Mutating a minibinder against a DUF309 domain-containing protein

The target is a DUF309 domain-containing protein from Bdellovibrionota.

Target sequence: MDNAKHRAYDVPMINRYTTKELPLYAHIPGETPHPKKSGGHSEGVPDPVTQEINDSNWQTHEDYLYGVDLFNLKFYWESHVWWEAVWKACPKGPERDFIQGLIKVSAAALKSRMNEADIAKDHALRAHELMAAKFVSQQSAFGVSSHWWNTIKTTHDEPLELSFE

Starting minibinder: QIKFKKLDKNAKLDYDGNFELADEVYDLNQALKKAISSGDNKEAIKISKYIIEILEILVKNHPKNEIYQEKLKKFRKILKKQLSQ

The predicted pose of the binder on its target:
């Protein structure tokens, strides 16, 4: 409604890892139509179902990478949905916990957009804990650097973009 | 058809609970605008009261969130005008 500025065609240029179309807007609860309800950008679209992520497939895991594109474009509610599908497909273990951490970072960023940055901080700290197992002996996991991982402890507003360089 | 659920004014929201209530306020405001534009003052008053109940829960759980405070002030003003008609 009054938040037309947050429509997909107004989003800043960033590098993308997929070619999938962006939703018409980034959902902010209380400010935009709920995506799954009448008039929402995903009305009548089933929740995604996908495959697990692991060290051997992450570079070609399109649904994981679409979650990354959404996150970097500040579509935090939508990245939460796509990463949740990945999380549901994962067996219990450090890979599942890592995705859960990303989901919590996305949820924390959404809270910041709802003017709740103080509350978002605790959620981001929990996300940092969840992701830790993948960084015990590695400098990156699923393309995410240990440097980026450490920035989520100190970010007050929105997280830094995920860059796979 | 809007369903007005009984709300617990002392509810403690988990981390995700404010997302759901914020979405409901948005939907109710669309319904409120429709009721006002059609001249259905009785329905508009009912919707306004319910929005205020939800916002009171949001403010209580998120007292530093100025967006919820601003919305609560706005809808209280709208209700006051409706009741004076």
């Amino acid at each position: 409604m009054d938040n037309a500025k947050h429509r997909a065609y107004d989003v800043p240029m960033i590098n993308r890892y997929t070619t999938k179309e962006l939703p018409l807007y980034a959902h902010i609860p209380g400010e935009t139509p709920h995506p799954k309800k009448s008039g929402g950008h995903s009305e009548g679209v089933p929740d995604p179902v996908t495959q697990e992520i692991n060290d051997s497939n992450w570079q070609t895991h399109e649904d994981y990478l679409y979650g990354v594109d959404l996150f970097n474009l500040k579509f935090y509610w939508e990245s939460h949905v796509w990463w949740e599908a990945v999380w549901k497909a994962c067996p219990k273990g450090p890979e599942r916990d890592f995705i859960q951490g990303l989901i919590k970072v996305s949820a924390a960023a959404l809270k910041s957009r709802m003017n709740e940055a103080d509350i978002a901080k605790d959620h981001a700290l929990r996300a940092h804990e969840l992701m830790a197992a993948k960084f015990v002996s590695q400098q990156s996991a699923f393309g995410v650097s240990s440097h980026w991982w450490n920035t989520i402890k100190t970010t007050h507003d929105e997280p830094l973009e995920l860059s796979f360089e | 058809q809007i369903k007005f659920k009984k709300l617990d004014k002392n509810a403690k929201l988990d981390y995700d609970g404010n997302f759901e209530l914020a979405d409901e306020v948005y939907d109710l405001n669309q319904a409120l605008k429709k009721a006002i534009s059609s001249g259905d003052n009785k329905e508009a008053i009912k919707i306004s009261k319910y929005i205020i109940e939800i916002l009171e829960i949001l403010v209580k759980n998120h007292p530093k969130n100025e967006i919820y405070q601003e919305k609560l002030k706005k809808f209280r003003k709208i209700l006051k005008k409706q009741l004076s008609q």

All structures and binding effects here are computed, and would need experiments to confirm them.

The first mutant is Tyr15Asp/Asn18Ser/Phe19Gln, in the binder's first helix. Tyr15 lies against target Lys111, Ile119 and His123, Asn18 hydrogen-bonds to target Lys111 and Glu116, and Phe19 touches target Pro29, Leu110, Lys111 and Met114. Here the mutations raise predicted binding, and the mutant becomes the baseline, the design to build on and compare against. Asp15 hydrogen-bonds to target His123 and Gln19 to target Lys111, while Ser18 has no lasting contact. Binder Asp23 trades its bond to target His27 for one to the Gly30 backbone. Polar groups may suit the lysine's surroundings better than aromatic rings, though no single mutation can take the credit.

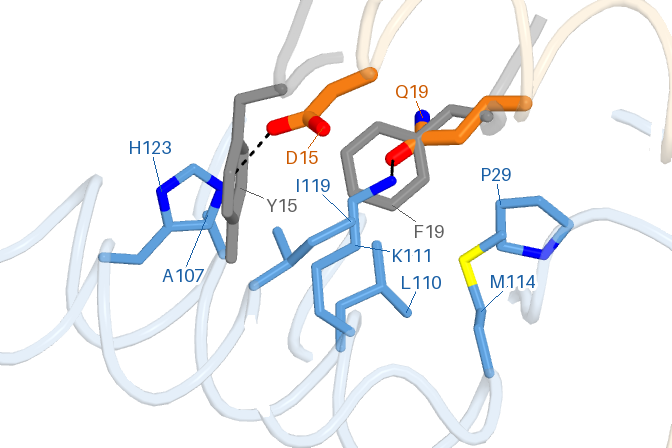
Tyr15Asp and Phe19Gln near target Pro29, Lys111, Met114 and His123, with old side chains gray, new ones orange and target residues blue. In every panel, a dashed line is a polar contact in that particular model; the text counts only contacts that most of the models share.

Asp23Lys/Tyr26Glu changes the same helix. Asp23 touches target Pro29 and bonds to the Gly30 backbone, while Tyr26 rests along the target loop from Gly30 to Pro33. This variant is predicted to lose much of its affinity and is dropped. No reliable bound arrangement emerges, perhaps because both holds on that loop change at once.

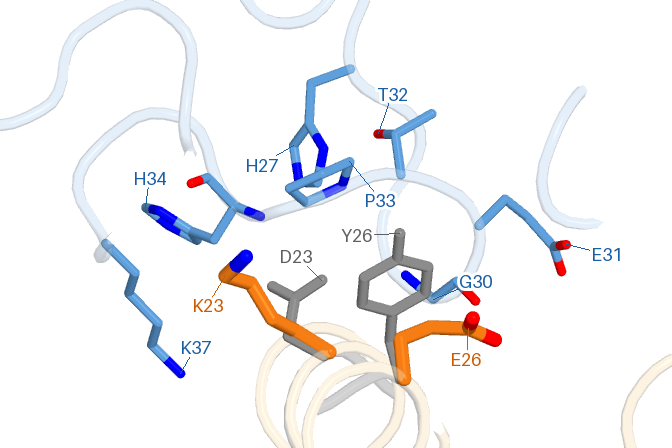
Asp23Lys and Tyr26Glu, overlaid on the baseline pose, near target His27 and Gly30 to His34.

Tyr26Gln/Lys64Tyr replaces that tyrosine along with a binder loop lysine that forms a salt bridge to target Asp118. The predicted consequence is greatly weakened binding, so the baseline stays. The complex is too uncertain to read contacts from; losing the ring's broad surface, the charge pair or both could be responsible.

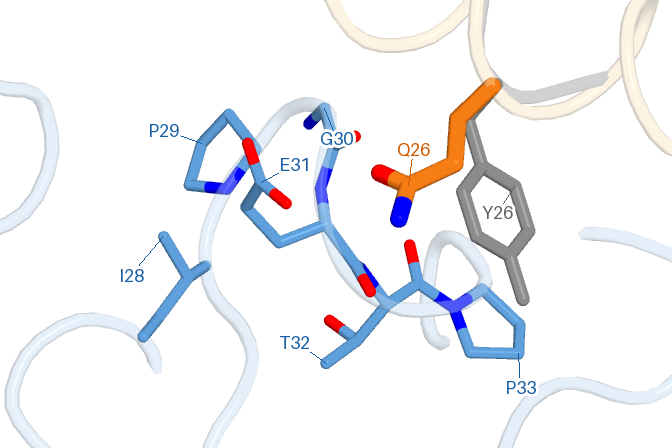
Tyr26Gln, overlaid on the baseline pose, beside target Ile28 to Pro33.

Asp23Val/Glu66Lys/Lys71Glu combines a mutation at binder Asp23 with charge reversals in the third helix. There Glu66 grazes target Asn115, and Lys71 bonds to the target's Gly30 backbone and pairs with its Glu31. The mutations likely make a far looser binder, by prediction, and are discarded. The binder cannot be placed with confidence. Valine's side chain cannot hydrogen-bond, and Glu71 might repel target Glu31.

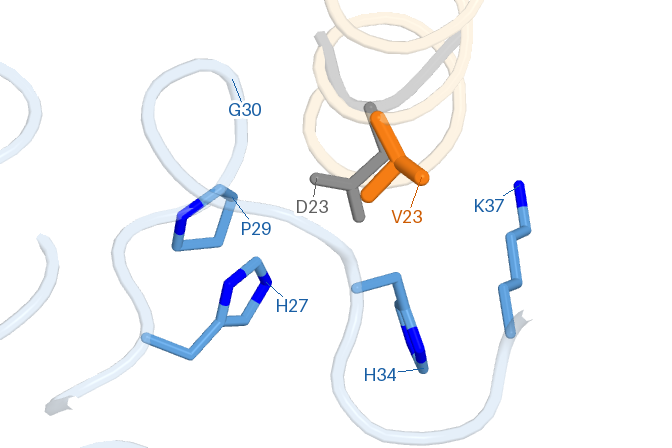
Asp23Val, overlaid on the baseline pose, near target His27, Pro29 and Gly30.

Ile67Val trims a third-helix residue that leans on target Asn115. The expectation is that binding stays about the same, and isoleucine is retained. Valine still reaches Asn115, although binder Asn65 loses a hydrogen bond to that residue. The extra methyl group seems to matter little.

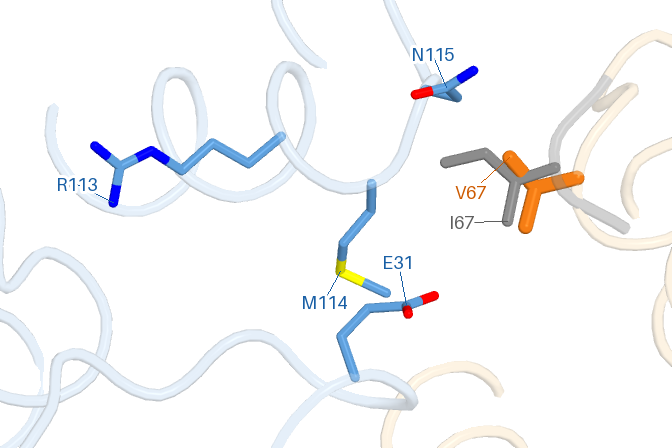
Ile67Val near target Glu31, Met114 and Asn115.

Asp27Gln neutralizes a first-helix residue that forms a salt bridge with target Lys37. Relative to the baseline, predicted binding is essentially unchanged, and the mutation is not adopted. Gln27 only brushes target His34, so the bridge appears dispensable, as charge pairs exposed to water often are.

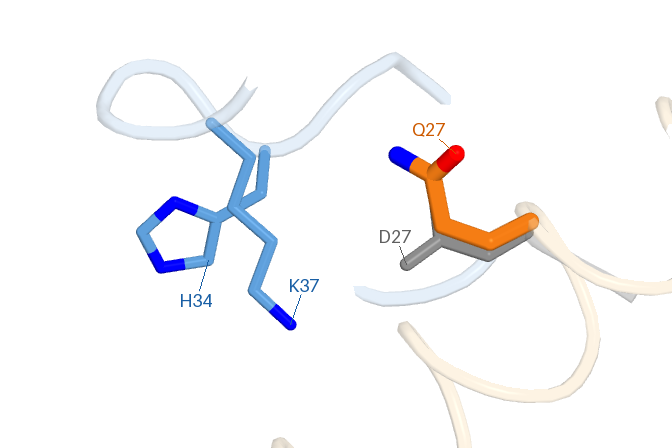
Asp27Gln near target His34 and Lys37.

Asp23His/His62Asn/Ile67Val revisits binder positions 23 and 67 and alters loop residue His62, which touches and hydrogen-bonds to target Glu116. Here the mutations sharply lower predicted binding and are set aside. There is no trustworthy pose to inspect. Since Ile67Val alone is neutral, suspicion falls on the other mutations.

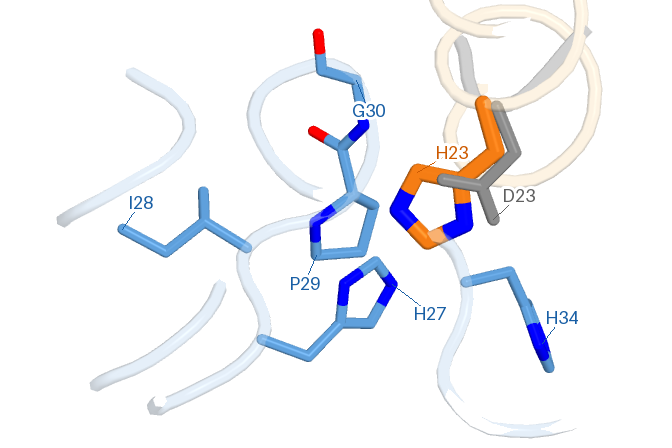
Asp23His, overlaid on the baseline pose, near target His27, Pro29, Gly30 and His34.

Asp15Gln/Glu66Ser/Lys71Thr replaces the aspartate facing target Lys111 and His123, the glutamate skimming target Asn115, and the lysine holding target Gly30 and Glu31. The variant is expected to lose a great deal of affinity, leaving the baseline in place. Its bound position is unresolved. Removing complementary charges at binder positions 15 and 71 is a plausible cause.

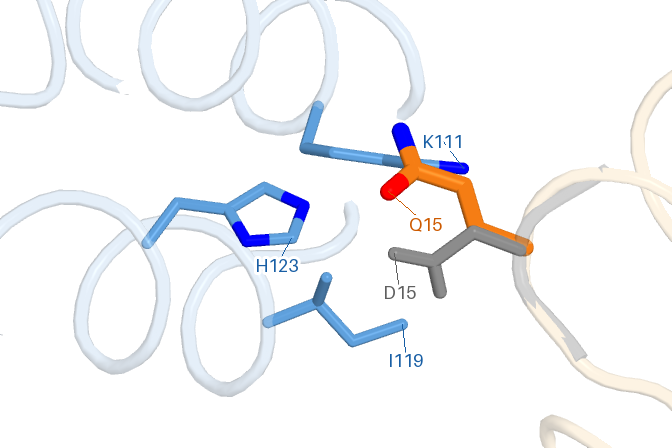
Asp15Gln, overlaid on the baseline pose, near target Lys111, Ile119 and His123.

His62Ser shrinks the binder loop residue that lies against target Glu116 and bonds to it. The computed consequence is strengthened binding, and this becomes the baseline. Serine keeps the hydrogen bond with less bulk, which may let the binder settle more comfortably. Binder Ala22 now touches target Pro29, and binder Asn65 gains a bond to the target's Asn115 backbone. Binder Ser18 takes over from Gln19 in bonding to target Lys111.

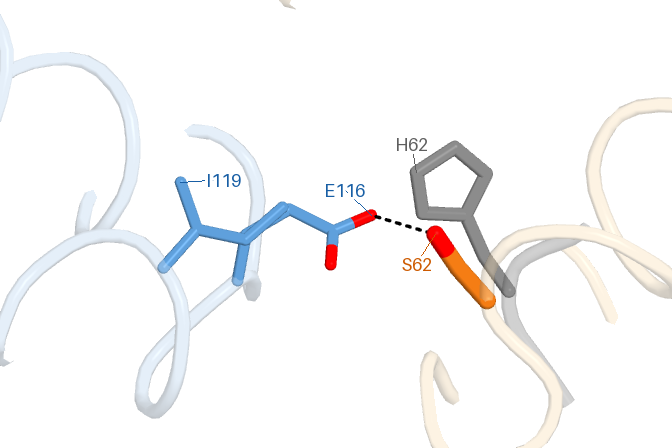
His62Ser near target Glu116 and Ile119.

Ile67Phe/Tyr68Phe alters the third helix, where Ile67 rests on target Asn115 and Tyr68 lightly contacts target Met114 and Glu116. The pair is predicted to make a looser binder and is not kept. Phe67 reaches both Met114 and Asn115 on the target, while Phe68 just grazes its Glu116. These contacts do not explain the decline.

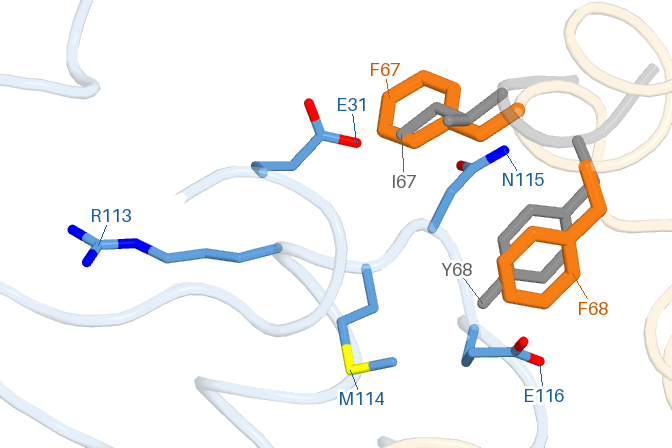
Ile67Phe and Tyr68Phe near target Glu31 and Arg113 to Glu116.

Asp15Leu puts a similarly sized hydrophobic side chain in place of the aspartate, which now forms a salt bridge with target Lys111 as well as its bond to His123. The expectation is that this greatly weakens binding, so Asp15 stays. Leucine touches both target residues but bonds to neither. Binder Asp23, Ser62 and Lys64 also lose polar contacts, although Tyr68 gains one to target Glu116. The aspartate's bonds probably help position the whole binder.

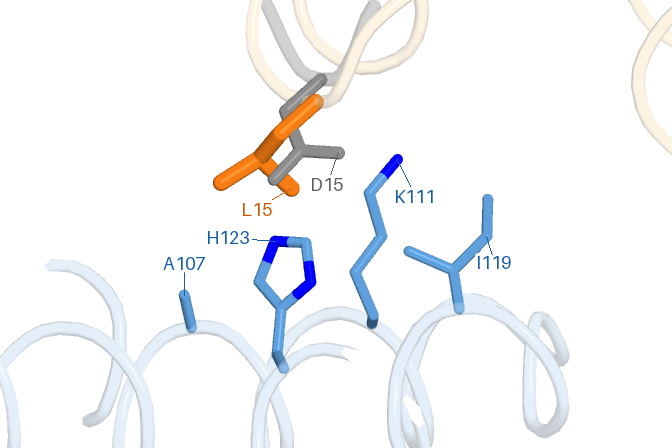
Asp15Leu near target Lys111, Ile119 and His123.

Asp23Leu/Tyr26Asn/Ser62Tyr changes the binder pair lying along target Pro29 to Pro33, plus the serine bonded to target Glu116. Relative to the baseline, predicted binding deteriorates severely, and the mutant is dropped. No dependable complex is found. Lost contacts with the target loop or crowding at binder position 62 could each contribute.

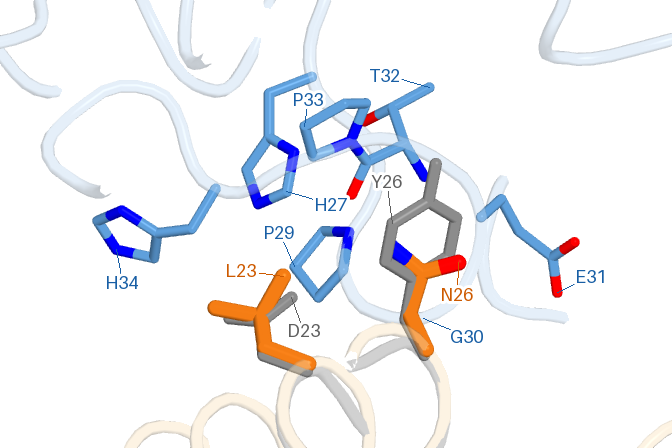
Asp23Leu and Tyr26Asn, overlaid on the baseline pose, near target His27 and Pro29 to His34.

Asp16Glu lengthens a first-helix residue with no persistent target contact. Here the mutation keeps predicted binding roughly steady and is not carried forward. Glu16 has no lasting partner either, which probably explains the tolerance. New contacts from binder Asp23 to target His34 and from binder Asn65 to target Glu116 bring no evident benefit.

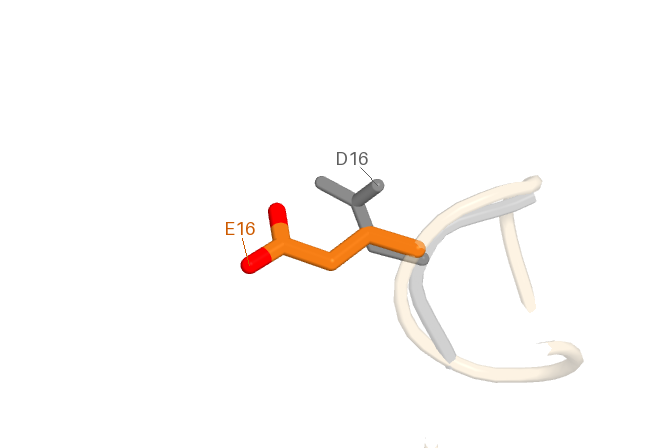
Asp16Glu, with no target residue near enough to draw.

Gln19Asn/Lys46Arg shortens the glutamine touching target Pro29 and Met114 and replaces a second-helix lysine that has no stable target contact. The variant is predicted to gain affinity and becomes the baseline. Asn19 keeps those contacts and hydrogen-bonds to target Lys111, while binder Ser18 gives up its bond there. The shorter amide may be better placed, although a contribution from Arg46, still without a target partner, cannot be excluded.

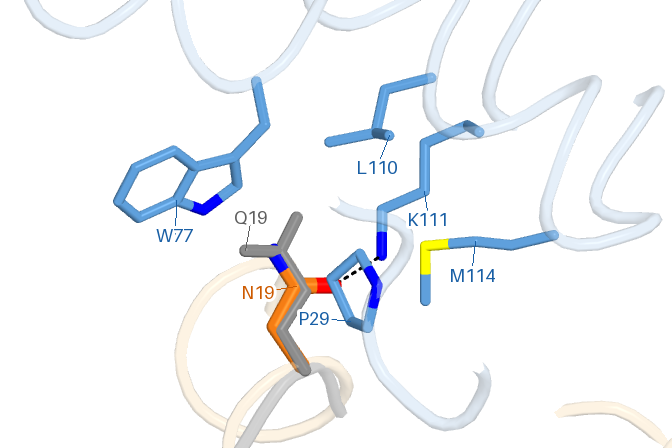
Gln19Asn near target Pro29, Lys111 and Met114.

Asn19Asp/Ser62Leu/Ile67Met alters that asparagine, the serine bonded to target Glu116 and the isoleucine against target Asn115. The modelled consequence is weakened binding, so the baseline holds. Asp19 forms a salt bridge with target Lys111, but binder Asp15 loses its own, suggesting that the acids compete. Leu62 touches target Glu116 without bonding, and Met67 makes only glancing contacts. Any of these could contribute.

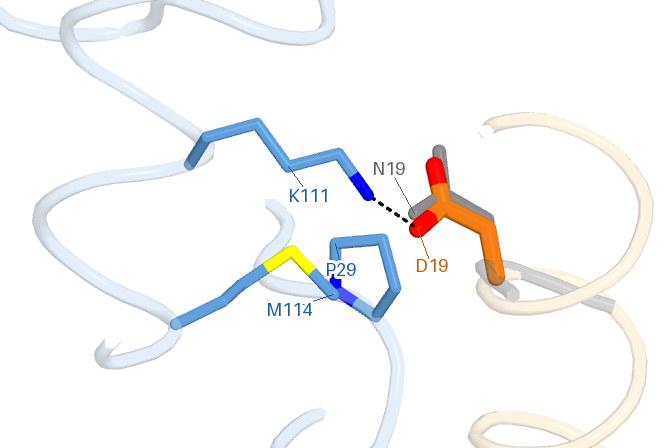
Asn19Asp near target Pro29, Lys111 and Met114.

Asn65Glu changes a binder loop residue that hydrogen-bonds to the target backbone at Met114 and Asn115 and to the Asn115 and Glu116 side chains. It is predicted to make a much looser binder and is discarded. Glu65 bonds instead to the target backbone from Ala117 to Ile119, close to the negative charge of Asp118. Binder Asp15, Asp23 and Ser62 lose polar contacts, while Lys64 and Tyr68 add contacts. Repulsion and the disrupted network probably outweigh the additions.

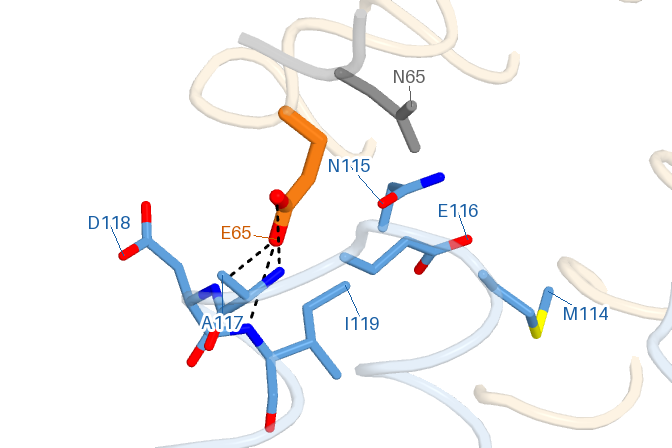
Asn65Glu beside target Met114 to Ile119.

Asp23Phe/Asp27Tyr/Lys71Arg enlarges several binder residues. Asp23 currently bonds to target His27 and Gly30, Asp27 pairs with target Lys37, and Lys71 holds target Gly30 and Glu31. The expectation is that binding weakens drastically, and none of the mutations is kept. No credible pose results. An aromatic ring may fit poorly at binder position 23, but its effect is not isolated.

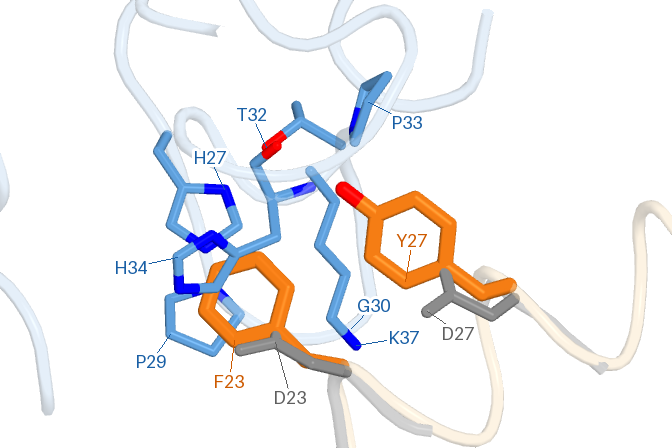
Asp23Phe and Asp27Tyr, overlaid on the baseline pose, near target His27, Pro29, His34 and Lys37.

Asp15Glu/Ala22Ile extends the binder acid held by target Lys111 and His123 and enlarges the alanine against target Pro29. Relative to the baseline, computed binding deteriorates, and the mutant is not adopted. Glu15 keeps the bond to target His123 and reaches Ile119, but lacks the Lys111 salt bridge. Ile22 covers target Pro29 and Gly30, while binder Asp23 and Lys71 lose their respective bonds to target His27 and Gly30. Extra bulk may displace these polar contacts.

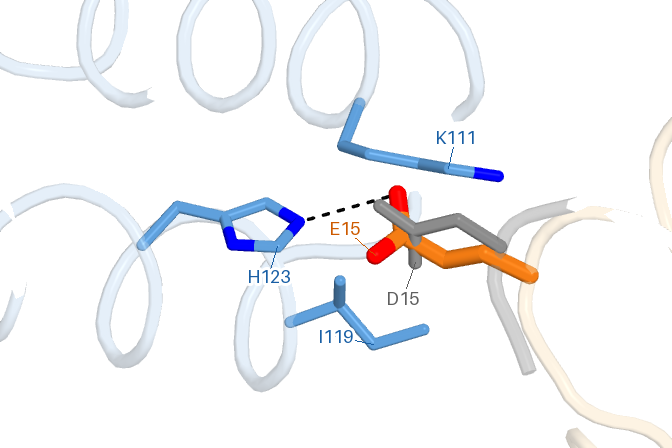
Asp15Glu near target Lys111, Ile119 and His123.

The best design overall is Tyr15Asp/Asn18Ser/Phe19Asn/Lys46Arg/His62Ser. It has a confidently modelled interface and is predicted to bind far better than the starting minibinder.

Final sequence: QIKFKKLDKNAKLDDDGSNELADEVYDLNQALKKAISSGDNKEAIRISKYIIEILEILVKNSPKNEIYQEKLKKFRKILKKQLSQ

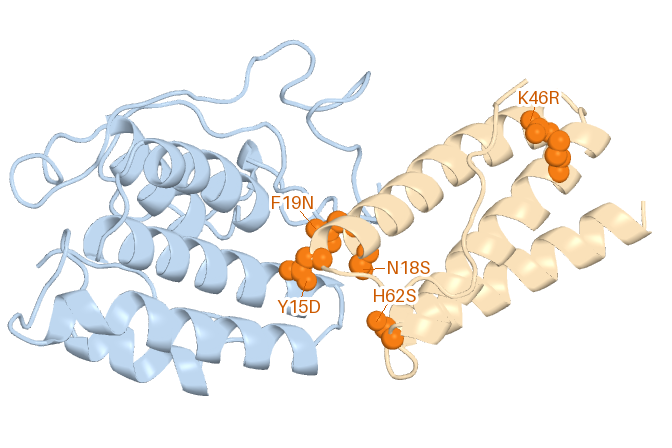
The final complex, with the target pale blue, the binder pale orange and side chains that differ from the start as orange spheres.

Against this target, the predictions favor short polar side chains around its Lys111 and its Met114 to Glu116 stretch. On the binder, that means aspartate at 15 for target Lys111 and His123, asparagine at 19 for target Lys111, serine at 62 for target Glu116, and asparagine at 65 for the target backbone. Single mutations support the choices at 15, 62 and 65. The predictions also favor keeping binder Ala22, Asp23, the Tyr26 ring and the positive Lys71 against the target's His27 to Pro33 loop, and binder Lys64 opposite target Asp118, although that evidence comes only from combined mutations. Binder positions 16, 27 and 67 tolerate the modest changes tried alone. The predictions argue against leucine at 15 and an acid at 65, and more tentatively against an acid at 19 or added bulk at 22, 23, 62 and 67.